Engineer: The target is a type II toxin-antitoxin system RatA family toxin, or possibly one domain of it: MDISRTALVPFSPDQMYRLVEDVNAYPEFLSWCTGATVLEQGETTQLASLDIAAAGIRKQFTTRNTLTPGRRLDMHLVDGPFRKLNGAWLFEALGDAGCKVTLTMSFETMGLFGGAFGRGFAHVADRLVADFTRRAEAVYR

The starting binder is a nanobody: QLQLVESGGGLVQAGGSMRLSCAASRNANLVLMGWHRQAPGKQRELVAKILIDITVYADSVKGRFTISRDNTKNTVYLQMNSLKVEDTAVYYCAAYDGGFEKTYWGQGTQVTVSS

Where do they meet?

Analyst: The structures and binding effects here are all model predictions, so experiments might show otherwise. Numbering runs sequentially along each chain, with no antibody scheme.

Binder L32 in CDR1 and K49, L51, I54 and V56 in CDR2 surround target P10, between them also reaching target L8, V9, F11, A97 and E137. Binder T55 and framework K62 hydrogen-bond with target R141, while Y96 in CDR3 lies against target L94 and G95. This design is our initial template, the running best on which each round's replacements are made.

Engineer: True or false: T103->Q makes the nanobody a weaker binder.

Analyst: True, it is predicted to become far weaker. T103 in CDR3 only grazes target G95, yet with glutamine the binder has no reliable placement. So faint an original contact does not explain the loss.

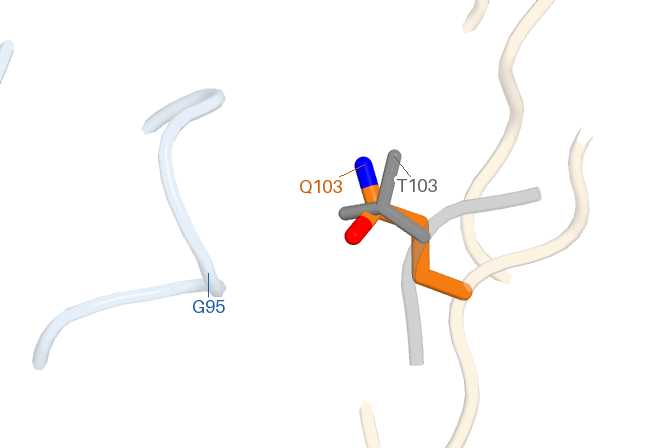
T103->Q beside target G95, with the old side chain gray, the new one orange and the target blue. Throughout, dashed lines are the polar contacts of just the one model drawn; some don't hold up in repeat predictions, and the text doesn't count them.

Engineer: Would T55->V + V56->F + T103->R be considered affinity-maturing?

Analyst: No, it sharply erodes predicted affinity, and the binding arrangement becomes uncertain. In the template, the backbone of binder T55 bonds to target R141, and binder V56 rests on target P10 and F11. Phenylalanine may crowd that spot, but no replacement is tested alone.

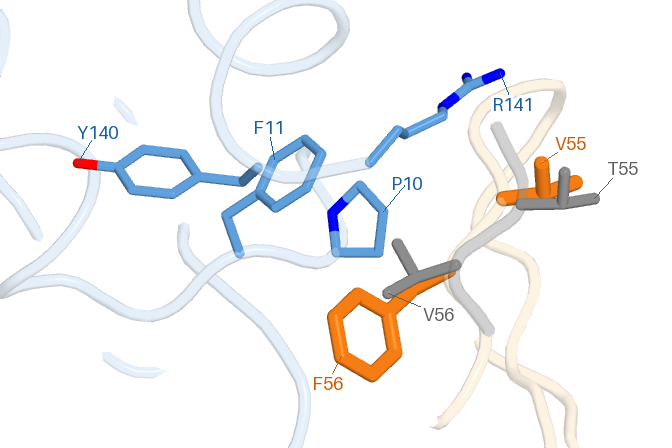
V56->F and T55->V near target P10, F11, Y140 and R141.

Engineer: Is L32->H + T55->F + Y96->W harmful or helpful?

Analyst: Very harmful, the predictions suggest, and no dependable complex emerges. Histidine puts a polar ring where binder L32 meets the nonpolar target P10 and A97, while the other replacements add bulk near target R141 and L94. Any of them could be responsible.

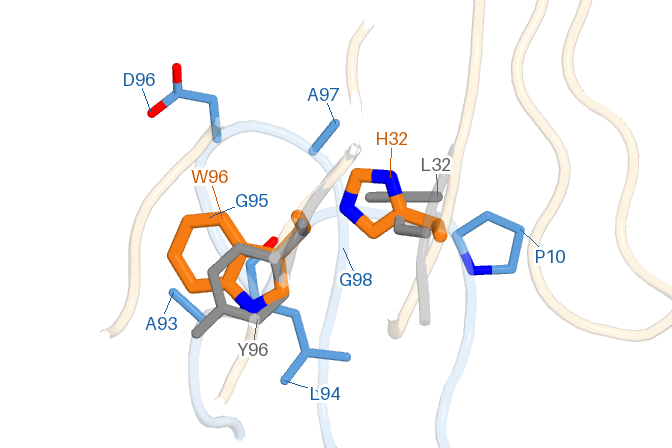
Y96->W and L32->H, laid onto the template's pose, near target P10, L94, G95 and A97.

Engineer: True or false: I54->L + Y96->N weakens binding.

Analyst: True, modelled binding is much weaker, with no trustworthy pose. Leucine changes the branching of binder I54, which fits against target P10, F11 and E137. Asparagine removes the ring covering target L94 and G95. Their effects cannot be separated.

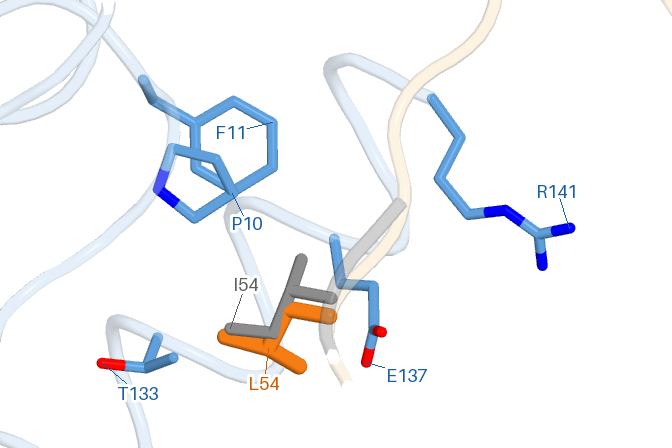
I54->L among target P10, F11, T133, E137 and R141.

Engineer: Would G98->L count as an affinity-maturing change?

Analyst: Yes, it raises predicted affinity greatly. Binder G98 in CDR3 has no steady contact, whereas leucine just reaches L8 on a target strand. That touch seems small for such a gain, so replacing a flexible glycine may also steady the loop. This variant becomes the template.

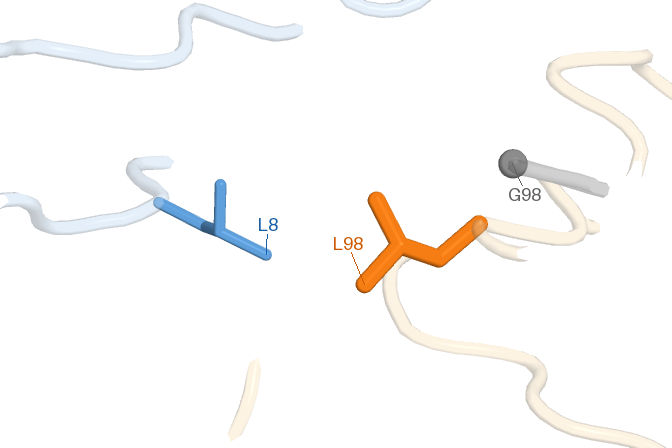
G98->L beside target L8.

Engineer: Is I52->D + T103->Q harmful or helpful?

Analyst: Helpful, according to the predictions. Binder position 52 in CDR2 makes no steady contact before or after. Where threonine only brushes target G95, binder Q103 settles against it and hydrogen-bonds to the backbone and side chain of target D96.

The same glutamine fares badly in the first round, so its value seems to depend on context, perhaps binder L98 or D52. It cannot take sole credit, and both replacements enter the template.

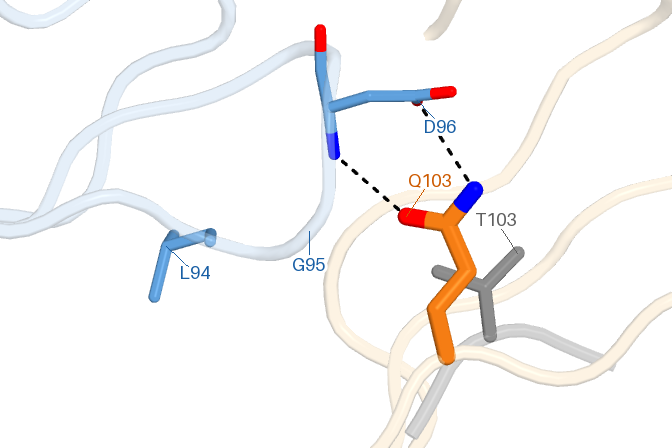
T103->Q with target L94, G95 and D96.

Engineer: True or false: L32->M makes it a weaker binder.

Analyst: True, it is predicted to become weaker. Methionine keeps leucine's contacts with target P10 and A97 and extends to target G98. The longer, more flexible chain may cost more to hold in place than the added contact repays. Binder L32 stays.

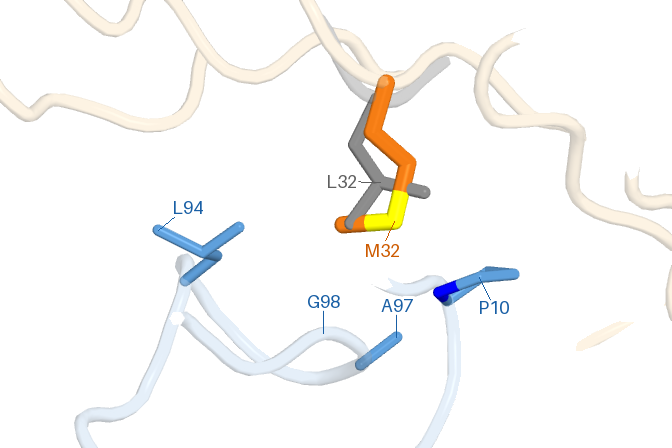
L32->M near target P10, L94, A97 and G98.

Engineer: Would K49->W + T55->Y + Y96->V mature affinity?

Analyst: No, computed affinity falls steeply, and the binder cannot be placed with confidence. Binder K49 donates hydrogen bonds to the backbone of target P10 and A97, which tryptophan is unlikely to reproduce. Enlarging binder position 55 and removing the ring at 96 may also contribute.

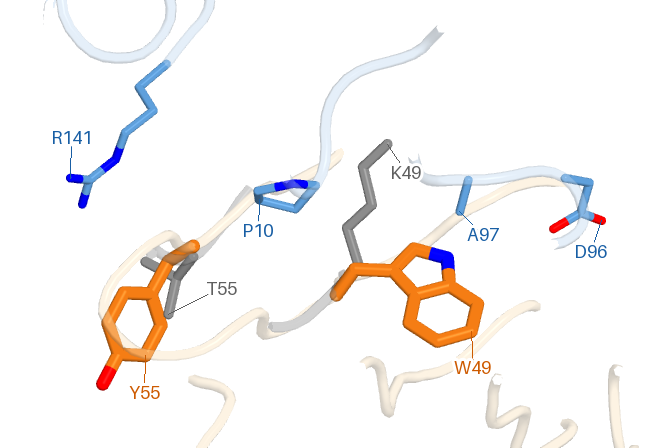
K49->W and T55->Y, laid onto the template's pose, near target P10, D96, A97 and R141.

Engineer: Is Q103->K harmful or helpful?

Analyst: Very harmful to predicted binding. Lysine forms a salt bridge with target D96, but gives up glutamine's fit against target G95 and its hydrogen bonds to D96. Matching this loop's shape and backbone apparently matters more than pairing with its charge.

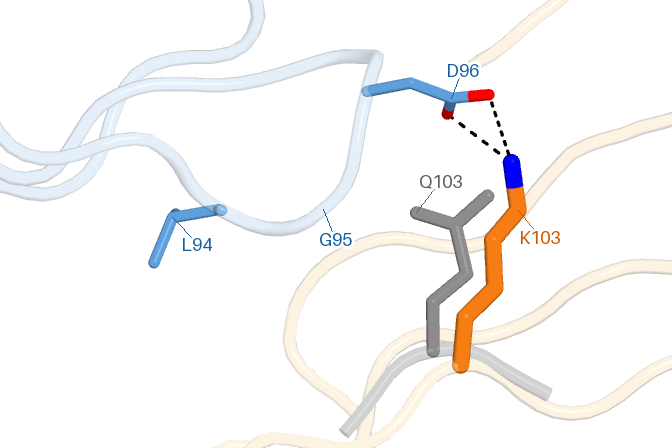
Q103->K beside target L94, G95 and D96.

Engineer: True or false: L51->E + I54->K + V56->M weakens binding.

Analyst: True, it is expected to be far weaker, and no convincing pose remains. Binder L51 covers target L8, V9 and P10, while binder I54 and V56 cover target P10 and F11. Burying charges on that greasy stretch is plausibly costly, though methionine may share the blame.

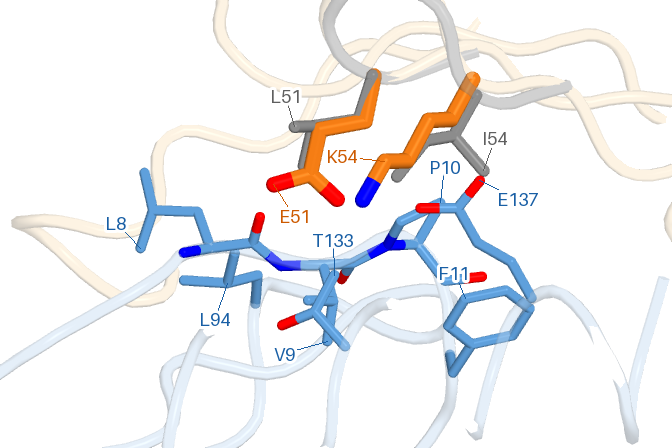
L51->E and I54->K, laid onto the template's pose, near target L8, V9, P10, F11 and E137.

Engineer: Would T55->A + G99->S + K102->P be considered affinity-maturing?

Analyst: No, it severely erodes predicted affinity and leaves the pose unresolved. The contacts offer little explanation: binder G99 and K102 have no steady partner, and T55 bonds to target R141 through backbone atoms that alanine also has. Adding proline or losing glycine might reshape CDR3.

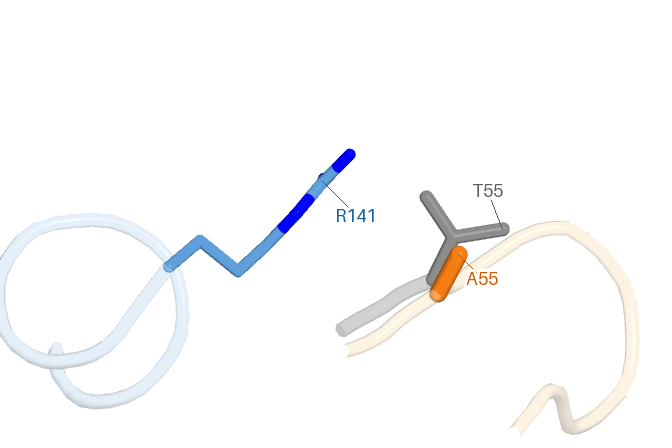
T55->A, laid onto the template's pose, beside target R141.

Engineer: Is K49->F harmful or helpful?

Analyst: Strongly harmful in the predictions, with no reliable complex. This round isolates binder K49, which both leans on target P10 and A97 and hydrogen-bonds to their backbone. Phenylalanine's side chain has no donor, so it probably loses a polar link between these separate target segments.

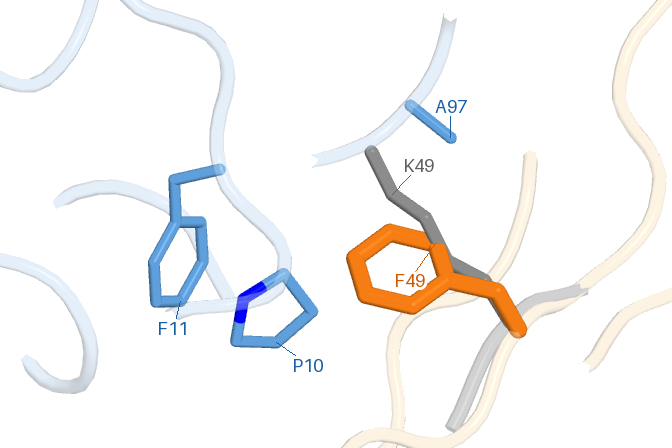
K49->F, laid onto the template's pose, near target P10, F11 and A97.

Engineer: True or false: L98->F makes the nanobody a weaker binder.

Analyst: True, predicted binding becomes much weaker. In the current template, binder L98 sits against target L8. Phenylalanine keeps that contact and adds target L94, but binder Q103 loses its hydrogen bond to the side chain of target D96. The larger ring may nudge CDR3 out of register.

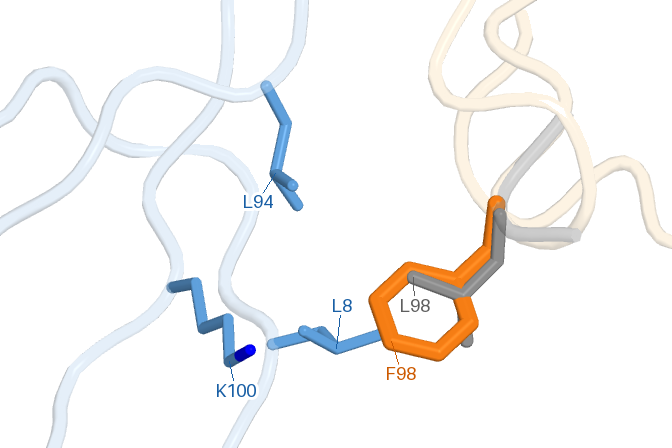
L98->F with target L8, L94 and K100.

Engineer: Would L51->F + Y96->R count as affinity-maturing?

Analyst: No, it greatly erodes modelled affinity, and where the binder sits becomes doubtful. Phenylalanine may be too bulky for the space binder L51 fills against target L8, V9 and P10. Arginine brings a charge to where binder Y96 covers the uncharged target L94 and G95. Either could account for the loss.

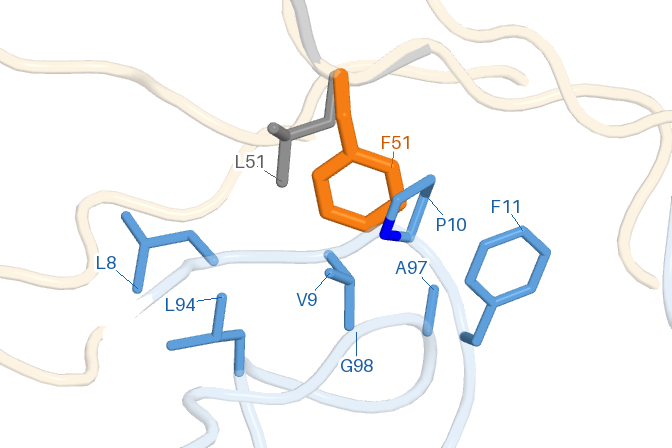
L51->F, laid onto the template's pose, near target L8, V9, P10 and F11.

Engineer: Is T55->D + F100->A + K102->Q harmful or helpful?

Analyst: Helpful to computed affinity. Binder D55 keeps threonine's backbone hydrogen bond to target R141 and adds a salt bridge with it, and binder I54 now touches that arginine too. Binder positions 100 and 102 in CDR3 have no steady contact before or after. The charge pair is a plausible cause, although it is not isolated. All three replacements join the template.

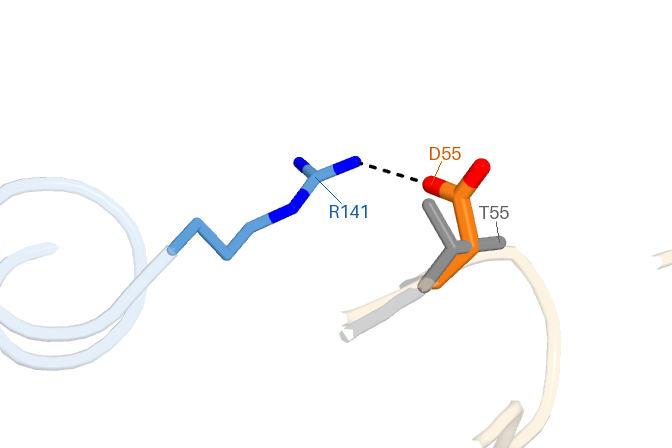
T55->D beside target R141.

Engineer: True or false: I54->F + V56->Y + Q103->T weakens binding.

Analyst: True, it is predicted to be far weaker, with no settled pose. Two aromatic rings replace the compact binder side chains against target P10 and F11, where they may not fit. Returning to threonine also removes the glutamine that hydrogen-bonds to target D96, so the blame cannot be assigned.

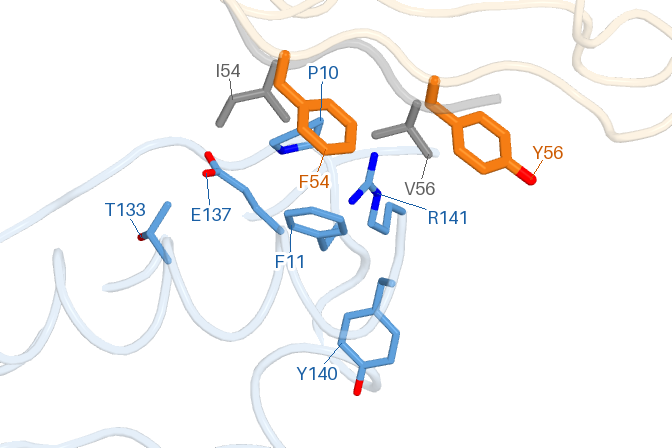
I54->F and V56->Y near target P10, F11, E137, Y140 and R141.

Engineer: Would K49->F + D55->W mature affinity?

Analyst: No, predicted affinity drops sharply. Binder F49 still meets target A97, but lacks lysine's contact with target P10 and both of its hydrogen bonds. Binder W55 keeps the backbone bond to target R141 without the salt bridge, and binder I54 no longer touches that arginine. Since K49->F is already very damaging alone, the tryptophan's share is unclear.

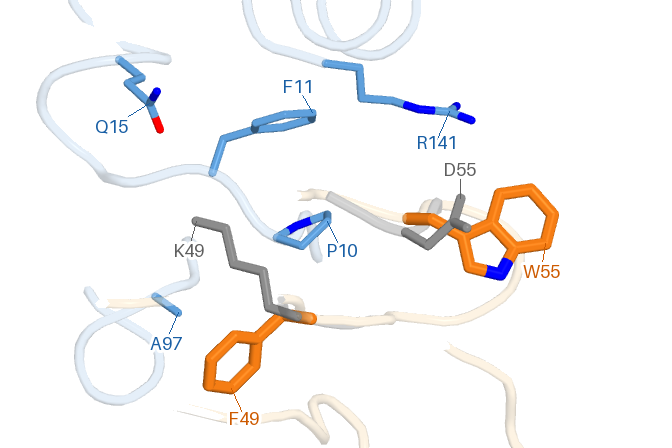
K49->F and D55->W near target P10, F11, Q15, A97 and R141.

Engineer: Is V31->I + A100->F + Q103->K harmful or helpful?

Analyst: Very harmful, by the predictions. Binder V31 in CDR1 rests on target L8, whereas isoleucine only skims target L8 and L94. Binder position 100 has no steady partner either way. Lysine contacts target D96 and forms a salt bridge with it, but again gives up glutamine's hydrogen bonds and its fit against target G95. Binder I54 also loses target R141. The earlier Q103->K round makes lysine a likely contributor, without clearing the other two.

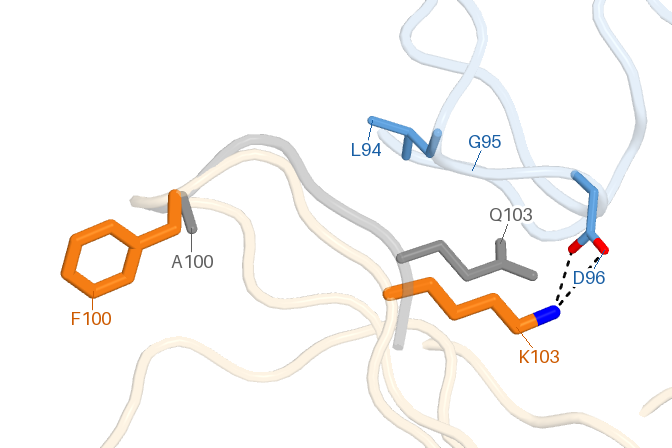
Q103->K and A100->F with target L94, G95 and D96.

Engineer: Which design comes out best overall?

Analyst: The current template, which carries I52->D + T55->D + G98->L + F100->A + K102->Q + T103->Q. It is predicted to bind far better than the start, and its interface is modelled with confidence. Its sequence is: QLQLVESGGGLVQAGGSMRLSCAASRNANLVLMGWHRQAPGKQRELVAKILDDIDVYADSVKGRFTISRDNTKNTVYLQMNSLKVEDTAVYYCAAYDLGAEQQYWGQGTQVTVSS

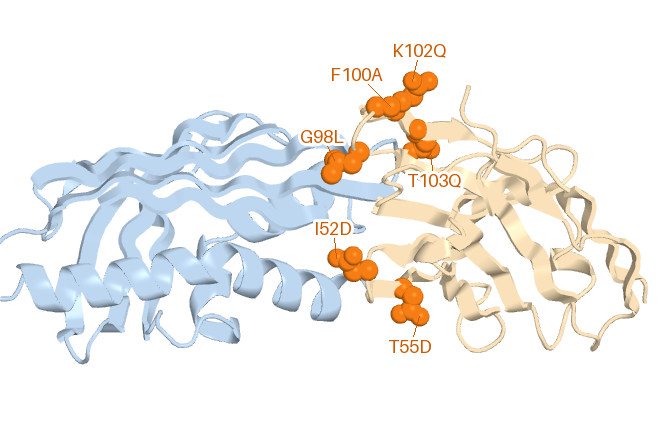
The whole final complex, with the target pale blue, the binder pale orange and the side chains that differ from the start as orange spheres.

Engineer: So what does this target want from a binder?

Analyst: The predictions favor branched aliphatic side chains over the target stretch from L8 to F11: binder L32, L51, I54 and V56 around target P10, with binder V31 and L98 on target L8. Binder Y96 covers target L94 and G95, though it is only ever replaced alongside other positions.

They also favor three well-placed polar residues. Binder K49 bonds to the backbone of target P10 and A97, binder D55 pairs with target R141, and binder Q103 hydrogen-bonds to target D96, a fit seen only with binder L98 and D52 present.

They disfavor phenylalanine at binder 49 or 98, methionine at 32 and lysine at 103, each seen alone. Less certainly, since those replacements come in combinations, they disfavor charges or large rings on the patch around target P10. An extra contact or salt bridge seems not to pay here when it costs an existing hydrogen bond.